Q: How does a small protein grip a site where bulky tryptophan rings sit on loops among polar side chains and backbone groups? The rings call for nonpolar cover, while their neighbours need hydrogen bonds. The target is a class I SAM-dependent methyltransferase, and the design is a 64-residue minibinder.

Target sequence: MNHADHVALIEDGVEGRGGRWADLGSGEGAFTLALADVLGPEAHIVAVDKDSHVLRAIAGRFETRVADFTRPLDLKDLDGVLMANSLHYVRDKEPVLTAVHAMLREGGRLIVVEYGTDRGNAWVPYPFSYQRWETMAARAGFTGTRLLRTVPSHWLGSMYSAVSEAPPHPGRPSGPSRHLPMNGEELGTSP

Starting binder: MKKIKRIYLDSAKDELVVEYDGGSKTIYEVVEEIYKEKGLDFKGRGFSKEEAQKIMLKVAEELM

In silico complex, binder last:
């Protein structure tokens, strides 16, 4: 796969431009670079990998963090998270998905790129088909999970990309609709 | 002779990689070399995509 293939896998999972994203298990940043092209120059992307050597490839261009994403990360209010070929290394995915859900703002997006099989091998130990992904994402509180693209793979038949959403915060408008005078109580001085 | 550091799947390239202290090769290159050392031509055998994949995976497992 080349850069254009990486862009094609993820671009339909992104709505709009800019924002704050994390690439969890970025490696040398092939999908980090693709994500940057899709989001444009106003985006802020944090690339996370436990291997400091692989992060050096992109450290001059993106914020990098040497960390194990299966452990707590101090990331919150993200517009999106990308996990490209990183989640299949994790046997017990539910704690990670719960943490990723908590990193996202309301309406934030999770994009995964994974092998389209439930049968692992020595190099892809815990893969998950898109059908199984729908179930896992729903259990972790994500909504609107959909398939983006499927491409052939030389090793495990296919890869797929998918997007899911963290639910919106109920009943709260964003930005300028928070009016201080309307919050003044009849009992006292208006704020 | 060469000491293998690790064998890993580069999913971004869709390549299985054999890493040495002095560089790396795809598993396809490693299998071609093994065949060539035995006087055989892996590419010229006419293996199907699935047959070639199974051979490359088996060699990779044996090298681990």
């Amino acid at each position: 796969m080349n850069h254009a293939d990486h862009v094609a896998l993820i671009e339909d999972g992104v709505e709009g431009r800019g924002g704050r994203w994390a690439d969890l298990g970025s490696g040398e940043g092939a999908f980090t670079l693709a994500l940057a092209d899709v989001l444009g120059p106003e985006a802020h992307i944090v690339a996370v990998d436990k291997d400091s050597h692989v992060l050096r490839a992109i450290a001059g261009r993106f914020e990098t963090r040497v960390a194990d994403f299966t452990r707590p990360l101090d990331l919150k209010d993200l517009d999106g998270v990308l996990m490209a070929n990183s989640l299949h290394y994790v046997r017990d995915k539910e704690p990670v998905l719960t943490a990723v859900h908590a990193m996202l703002r309301e309406g934030g997006r999770l994009i995964v790129v994974e092998y389209g099989t439930d049968r692992g091998n020595a190099w892809v130990p815990y893969p998950f088909s898109y059908q199984r992904w729908e179930t896992m994402a729903a259990r972790a509180g994500f909504t609107g999970t959909r398939l983006l693209r499927t491409v052939p793979s030389h090793w495990l038949g296919s890869m797929y990309s998918a997007v899911s959403e963290a639910p919106p915060h109920p009943g709260r408008p964003s930005g300028p609709s928070r009016h201080l005078p309307m919050n003044g109580e009849e009992l006292g001085t208006s704020p | 002779m060469k000491k293998i550091k690790r064998i890993y799947l580069d999913s971004a390239k869709d390549e299985l990689v054999v890493e040495y202290d002095g560089g790396s090769k795809t598993i396809y290159e490693v299998v071609e070399e093994i065949y060539k050392e035995k006087g055989l031509d892996f590419k010229g055998r006419g293996f199907s995509k699935e047959e070639a994949q199974k051979i490359m995976l088996k060699v990779a497992e044996e090298l681990m």

A: Every structure and binding outcome here comes from computation, with no experiment behind it. Initially, the binder's strands and helices meet target Trp123 and Trp155, while the loop between its strands reaches target Met1, His6, Asn85 and Tyr115. Each mutant is made from the best design so far and compared with it.

Q: Binder Lys13 shares a backbone hydrogen bond with target Met1, and loop residue Leu40 has no steady contact. Does serine in place of Lys13, with isoleucine in place of Leu40, reduce the hold?

A: Yes, the predicted hold is reduced. No reliable pose emerges, and the old contacts don't explain why, since serine has the same backbone groups.

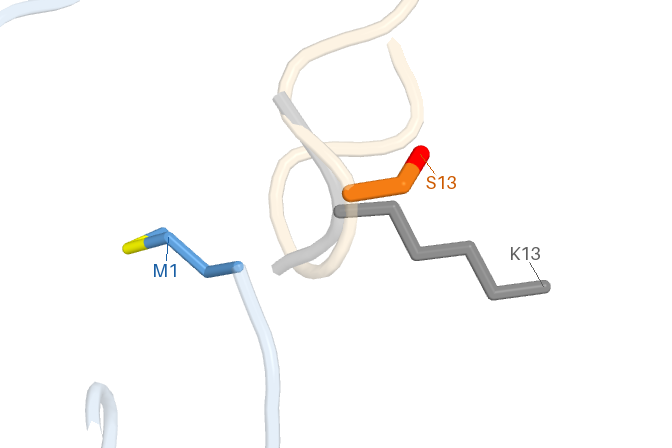
Serine in place of Lys13 near target Met1, with the old side chain gray, the new one orange and the target blue. Here and below, any dashes link polar atoms that lie close in one sampled model; a bond that most other predictions lack is treated as absent in the text.

Q: Binder Leu9, on the first strand, touches target Tyr115 and Trp155. Gln53, on the second helix, bonds to the backbone of target His154 and Trp155. Gain, loss or no change from isoleucine in place of Leu9, aspartate in place of Lys13 and tyrosine in place of Gln53?

A: A large predicted loss, with no dependable placement. Tyrosine may be unable to reproduce glutamine's hydrogen bonds, though no mutation is isolated.

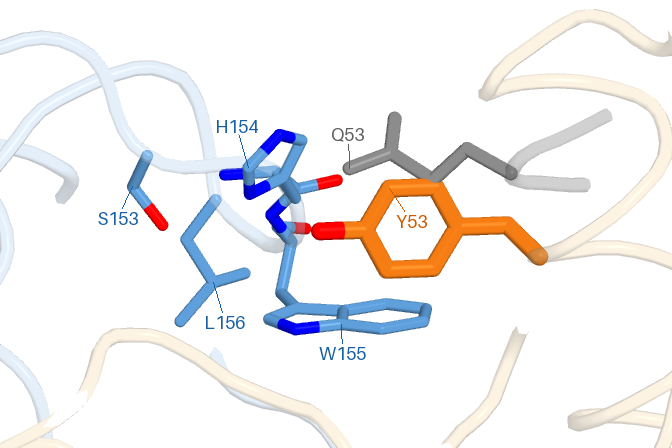
Tyrosine in place of Gln53, overlaid on the earlier pose near target His154 and Trp155.

Q: In the binder's loop, Ser11 touches target Asn85 and hydrogen-bonds to target Tyr115. Does alanine in place of Ser11, with serine in place of Lys13, give the target a stronger partner?

A: No, a weaker one is predicted, and its position is uncertain. Removing the Ser11 hydroxyl from a polar patch may contribute.

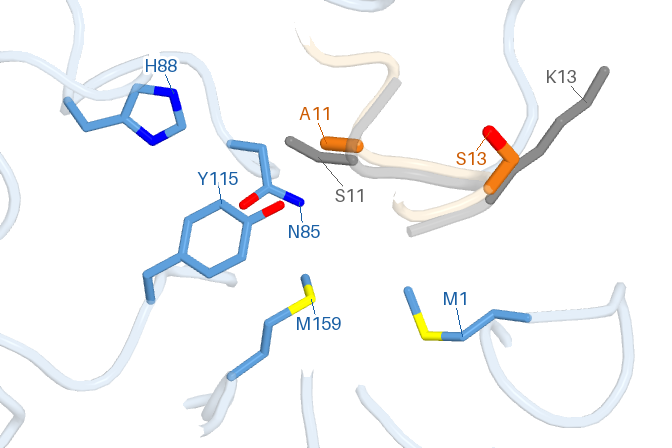
Alanine in place of Ser11 and serine in place of Lys13, with target Met1, Asn85 and Tyr115.

Q: The binder's terminal Met64 rests against target Ala122 and Trp123. Verdict on leucine in place of Met64, with glutamate in place of the backbone-binding Gln53?

A: Detrimental, as computed, with no clear pose. Glutamate lacks glutamine's hydrogen-bond donor, which could matter beside the target's backbone.

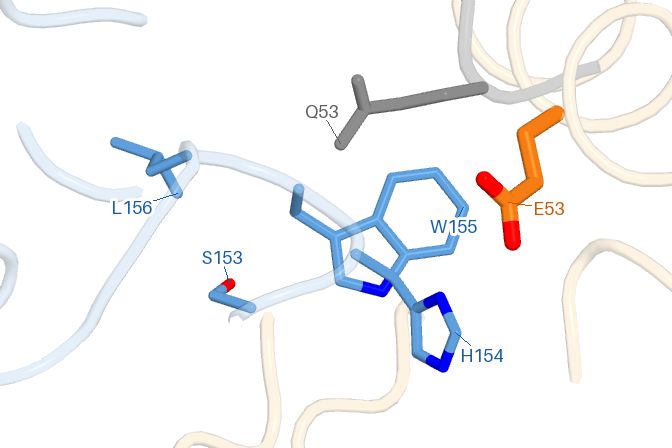
Glutamate in place of Gln53, beside target His154 and Trp155.

Q: Binder Ile4 sits in a loop without steady contact, while Leu9 lies against target Tyr115 and Trp155. Do valine in place of Ile4 and proline in place of Leu9 reduce the hold?

A: No, the predicted hold becomes much firmer, and both carry forward. Pro9 meets target Trp123. Binder Asp14 gains contact with target Met1, and its backbone bonds to target His154 instead of Trp155. Binder Glu15 also bonds to that histidine, while Ser11 leaves target Tyr115. Proline's constrained ring may reshape the adjoining loop, although the valine's share is unknown.

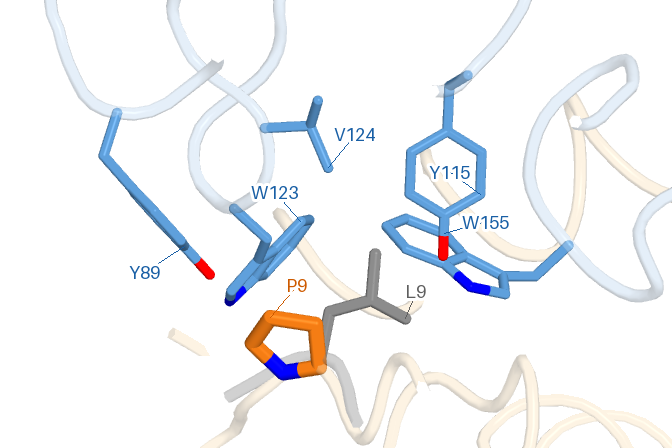
Proline in place of Leu9, among target Tyr115, Trp123 and Trp155.

Q: Binder Tyr35, in the first helix, and Arg45, in a loop, lack steady contacts, and Lys13 still bonds to target Met1. Gain, loss or no change from serine in place of Lys13, phenylalanine in place of Tyr35 and alanine in place of Arg45?

A: A predicted gain, and all three are kept. Ser13 preserves the backbone bond. Pro9 adds contact with target Trp155, Ser11 bonds to target Asn85, and Asp14 bonds to target Tyr115 while losing its packing against target His154. Ser13 also appears in two losing mutants, so the accompanying residues seem to matter.

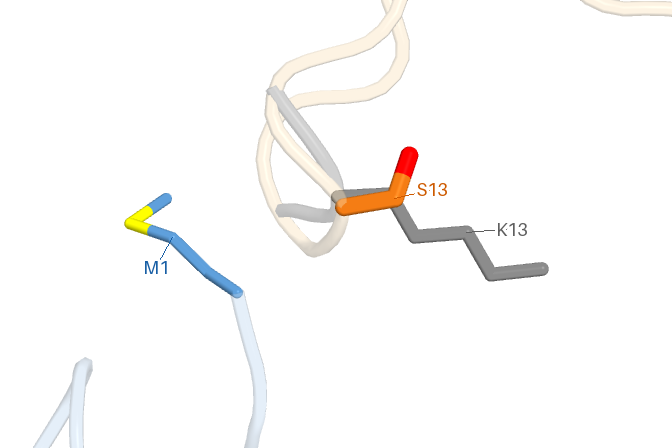
Serine in place of Lys13, beside target Met1.

Q: On the binder's second strand, Glu15 bonds to target His154 and Leu16 touches both target tryptophans. Helical Met56 only grazes target His154 and Trp155. Do glutamine in place of Glu15, phenylalanine in place of Leu16 and glutamine in place of Met56 make a stronger partner?

A: No, a far weaker one is predicted, without a trustworthy pose. Phenylalanine may crowd the tryptophans, and glutamine may suit the histidine less well.

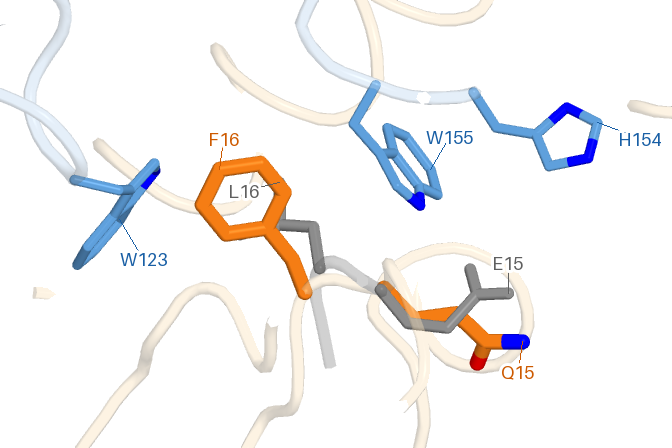
Phenylalanine in place of Leu16 and glutamine in place of Glu15, with target Trp123, His154 and Trp155.

Q: At those same histidine and tryptophan contacts, what is the verdict on tyrosine in place of Glu15 and asparagine in place of Leu16?

A: Strongly detrimental in the prediction, with the placement unresolved. Asparagine probably covers the rings poorly, and tyrosine removes the carboxylate that meets the histidine.

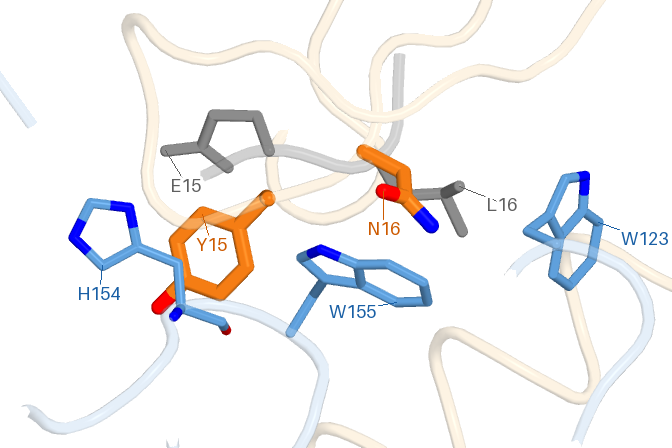
Asparagine in place of Leu16 and tyrosine in place of Glu15, overlaid on the earlier pose near target Trp123, His154 and Trp155.

Q: On the binder's second helix, Lys49 bonds to the backbone of target Gly157, and Ala60 touches target Trp123. Do tyrosine in place of Lys49, leucine in place of Ala60 and phenylalanine in place of Leu16 reduce the hold?

A: Yes, the modelled hold is greatly reduced, and no pose is convincing. Extra bulk around target Trp123 could be responsible, as could losing lysine's amine.

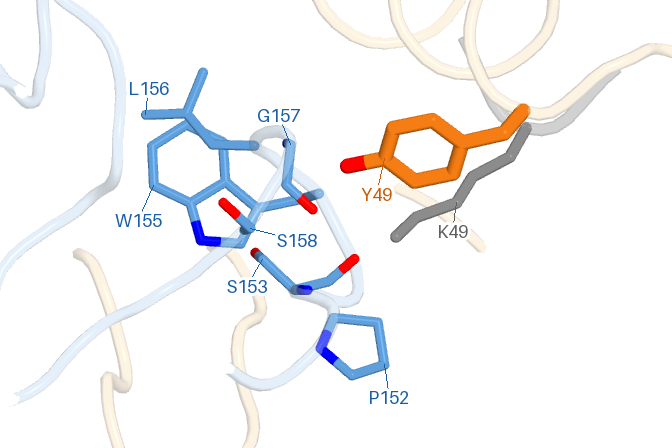
Tyrosine in place of Lys49, overlaid on the earlier pose near target Gly157.

Q: The loop backbone of binder Ala12 bonds to target His6, and helical Glu61 leans on target Trp123. Gain, loss or no change from aspartate in place of Ala12 and phenylalanine in place of Glu61?

A: A large computed loss, with no reliable arrangement. The loop may not accommodate another charge, or phenylalanine may fit poorly beside the tryptophan.

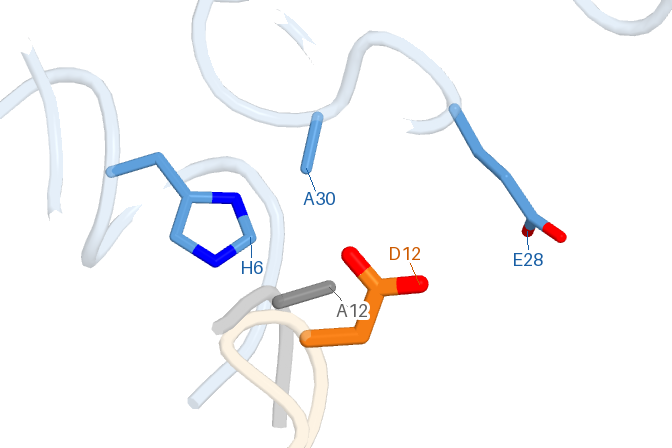
Aspartate in place of Ala12, overlaid on the earlier pose near target His6, Glu28 and Ala30.

Q: Binder Pro9 touches both tryptophans, Ser13 bonds to target Met1, and Glu61 meets target Trp123. Do leucine in place of Pro9, lysine in place of Ser13 and lysine in place of Glu61 make a stronger partner?

A: No, a much weaker one is expected. Leu9 touches target Tyr115 and both tryptophans, and Lys13 keeps the backbone bond, but Lys61 has no steady contact. Binder Asp14 and Ile27 gain contacts with target Trp155, yet the bonds from Ser11 to target Asn85 and from Glu15 to target His154 disappear. Added packing apparently fails to offset the losses.

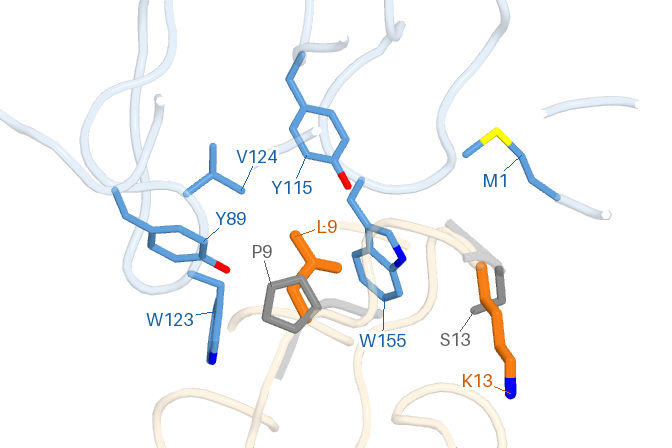
Leucine in place of Pro9 and lysine in place of Ser13, with target Met1, Tyr115, Trp123 and Trp155.

Q: In the best design so far, Gln53 bonds to the backbone of target Ser153 and Gly157 and touches target Trp155 and Leu156. Verdict on glutamate in place of Gln53, with leucine in place of the histidine-binding Glu15?

A: Strongly detrimental, as modelled, leaving the pose in doubt. Leucine's side chain cannot hydrogen-bond and glutamate's cannot donate to a carbonyl, so either may undo a polar contact.

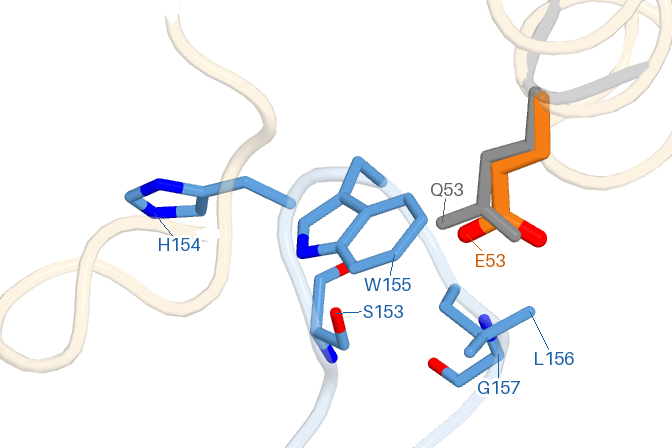
Glutamate in place of Gln53, overlaid on the earlier pose near target Ser153 and Gly157.

Q: Binder Asp14, on the second strand, bonds to target Tyr115, Ser153 and His154. Ser11 bonds to target Asn85, and Pro9 meets the tryptophans. Do phenylalanine in place of Pro9, isoleucine in place of Ser11 and glutamate in place of Asp14 reduce the hold?

A: Yes, the predicted hold falls sharply, with no settled pose. Glutamate keeps the charge but may overreach aspartate's partners, and both other mutations add bulk.

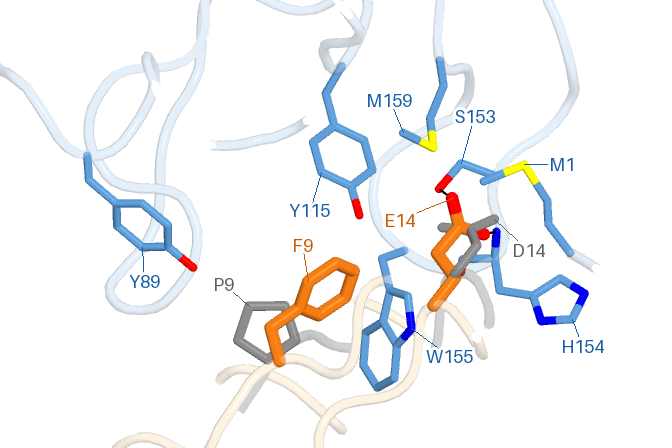
Glutamate in place of Asp14 and phenylalanine in place of Pro9, with target Tyr115, Ser153 and Trp155.

Q: Binder Ile7, on the first strand, lies against target Trp123 and bonds to it through the binder's backbone. Gain, loss or no change from lysine in place of Ile7, with glutamate in place of Gln53 beside the target's loop?

A: A large predicted loss, without a credible pose. Each mutation brings charge beside a tryptophan, where shedding water may be costly.

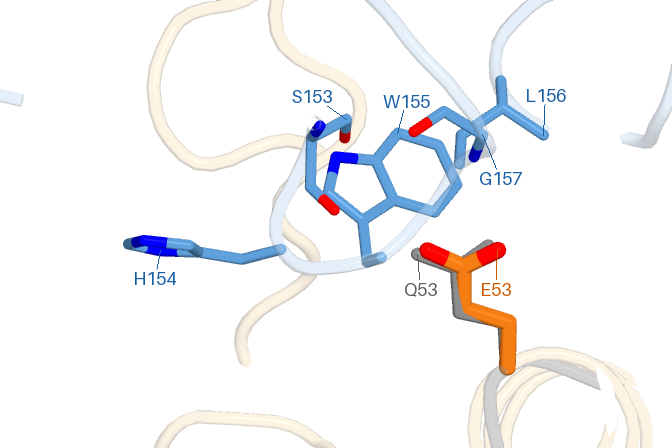
Glutamate in place of Gln53, overlaid on the earlier pose near target Trp155 and Leu156.

Q: At those same contacts, do leucine in place of Ile7 and histidine in place of Gln53 give the target a stronger partner?

A: No, a far weaker one is computed, and its placement is unclear. Shape may matter, since leucine branches differently and histidine holds its polar atoms in a rigid ring.

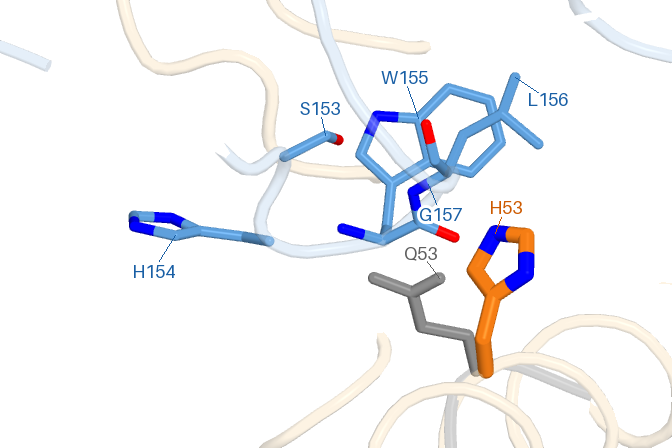
Histidine in place of Gln53, overlaid on the earlier pose near target Ser153 and Gly157.

Q: Binder Leu57, on the second helix, touches both tryptophans, and Ser13 bonds to target Met1. Verdict on alanine in place of Leu57 and glutamine in place of Ser13?

A: Strongly detrimental, by prediction. Gln13 keeps the backbone bond, but Ala57 only brushes target Trp123. Despite new packing against target Pro152 and His154, Pro9 leaves target Trp155, and bonds to target Asn85 and Tyr115 vanish. Lost nonpolar cover is the likeliest cause.

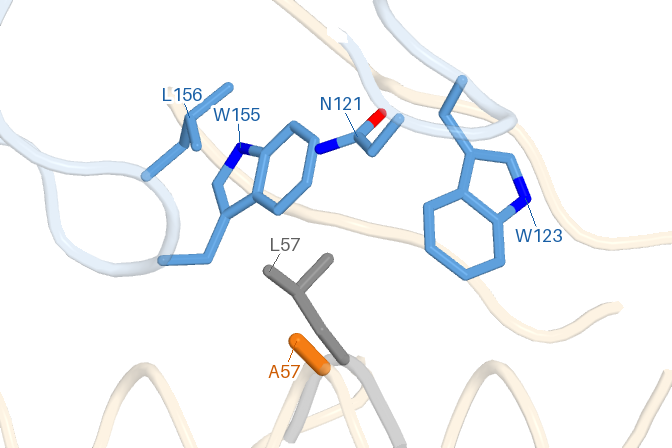
Alanine in place of Leu57, near target Trp123 and Trp155.

Q: Binder Tyr8, on the first strand, skims target Trp123, Pro9 meets both tryptophans, and Ala12 bonds to target His6. Do histidine in place of Tyr8, aspartate in place of Pro9 and serine in place of Ala12 reduce the hold?

A: Yes, the expected hold is much reduced, with no dependable pose. Aspartate may hurt by freeing the backbone and placing charge against aromatic rings.

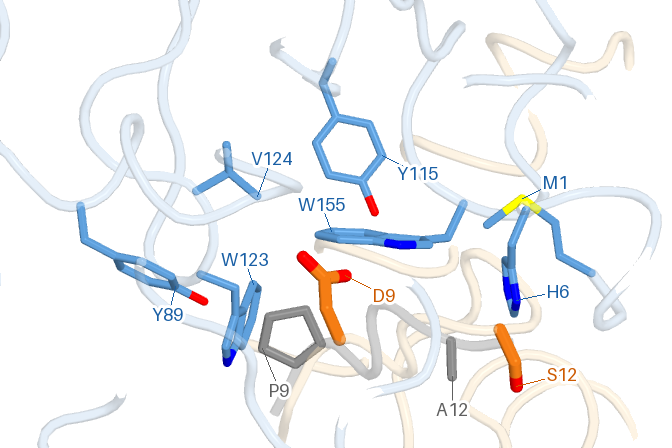
Aspartate in place of Pro9 and serine in place of Ala12, overlaid on the earlier pose near target His6, Trp123 and Trp155.

Q: Binder Pro9 touches the tryptophans, while Asp14 and Lys49 bond to the target loop around Trp155. Gain, loss or no change from tyrosine in place of Pro9, tyrosine in place of Asp14 and phenylalanine in place of Lys49?

A: A large modelled loss, with the binding geometry undetermined. The rings probably crowd the site while displacing useful polar groups.

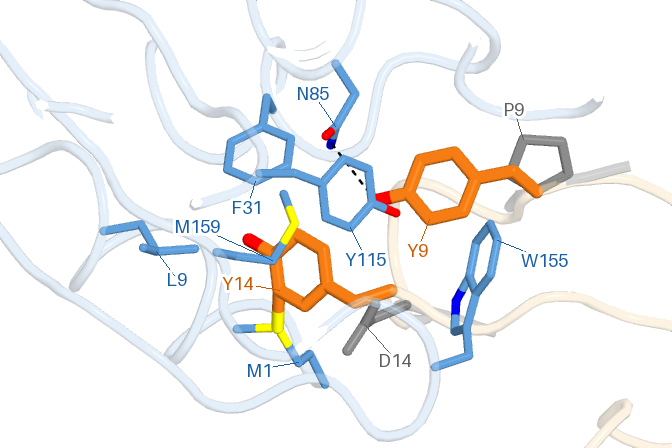
Tyrosines in place of Asp14 and Pro9, near target Tyr115, Trp155 and Met159.

Q: Which design comes out best overall?

A: The one with valine in place of Ile4, proline in place of Leu9, serine in place of Lys13, phenylalanine in place of Tyr35 and alanine in place of Arg45. It is predicted to bind far better than the start, with a confidently modelled interface.

Final binder: MKKVKRIYPDSASDELVVEYDGGSKTIYEVVEEIFKEKGLDFKGAGFSKEEAQKIMLKVAEELM

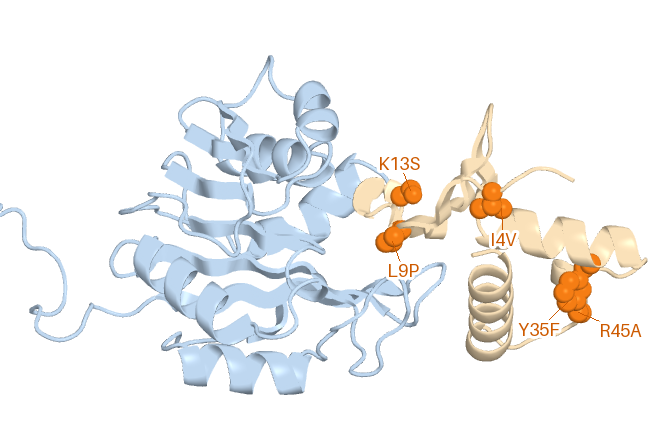
The whole final complex, with the target pale blue, the binder pale orange and side chains that differ from the start as orange spheres.

Q: What does this target want from a binder?

A: The predictions favor closely fitted nonpolar cover for target Trp123 and Trp155. Binder Pro9, Leu16 and Leu57 touch both, while Ile7, Ala60, Glu61 and Met64 add contact with target Trp123.

They also favor polar groups of suitable reach. On the binder, that means a short carboxylate at position 14 for target Tyr115 and Ser153, glutamate at 15 for target His154, and a small hydroxyl at 11 for target Asn85. Lysine at 49 and glutamine at 53 offer donors to the target's loop backbone, while positions 12 and 13 bond through their own backbone.

The predictions disfavor aromatic bulk at binder positions 9, 14 and 16, charge at 7, 9 and 53, and a shortened side chain at 57. Because every mutant combines mutations, these preferences are inferences from the combinations.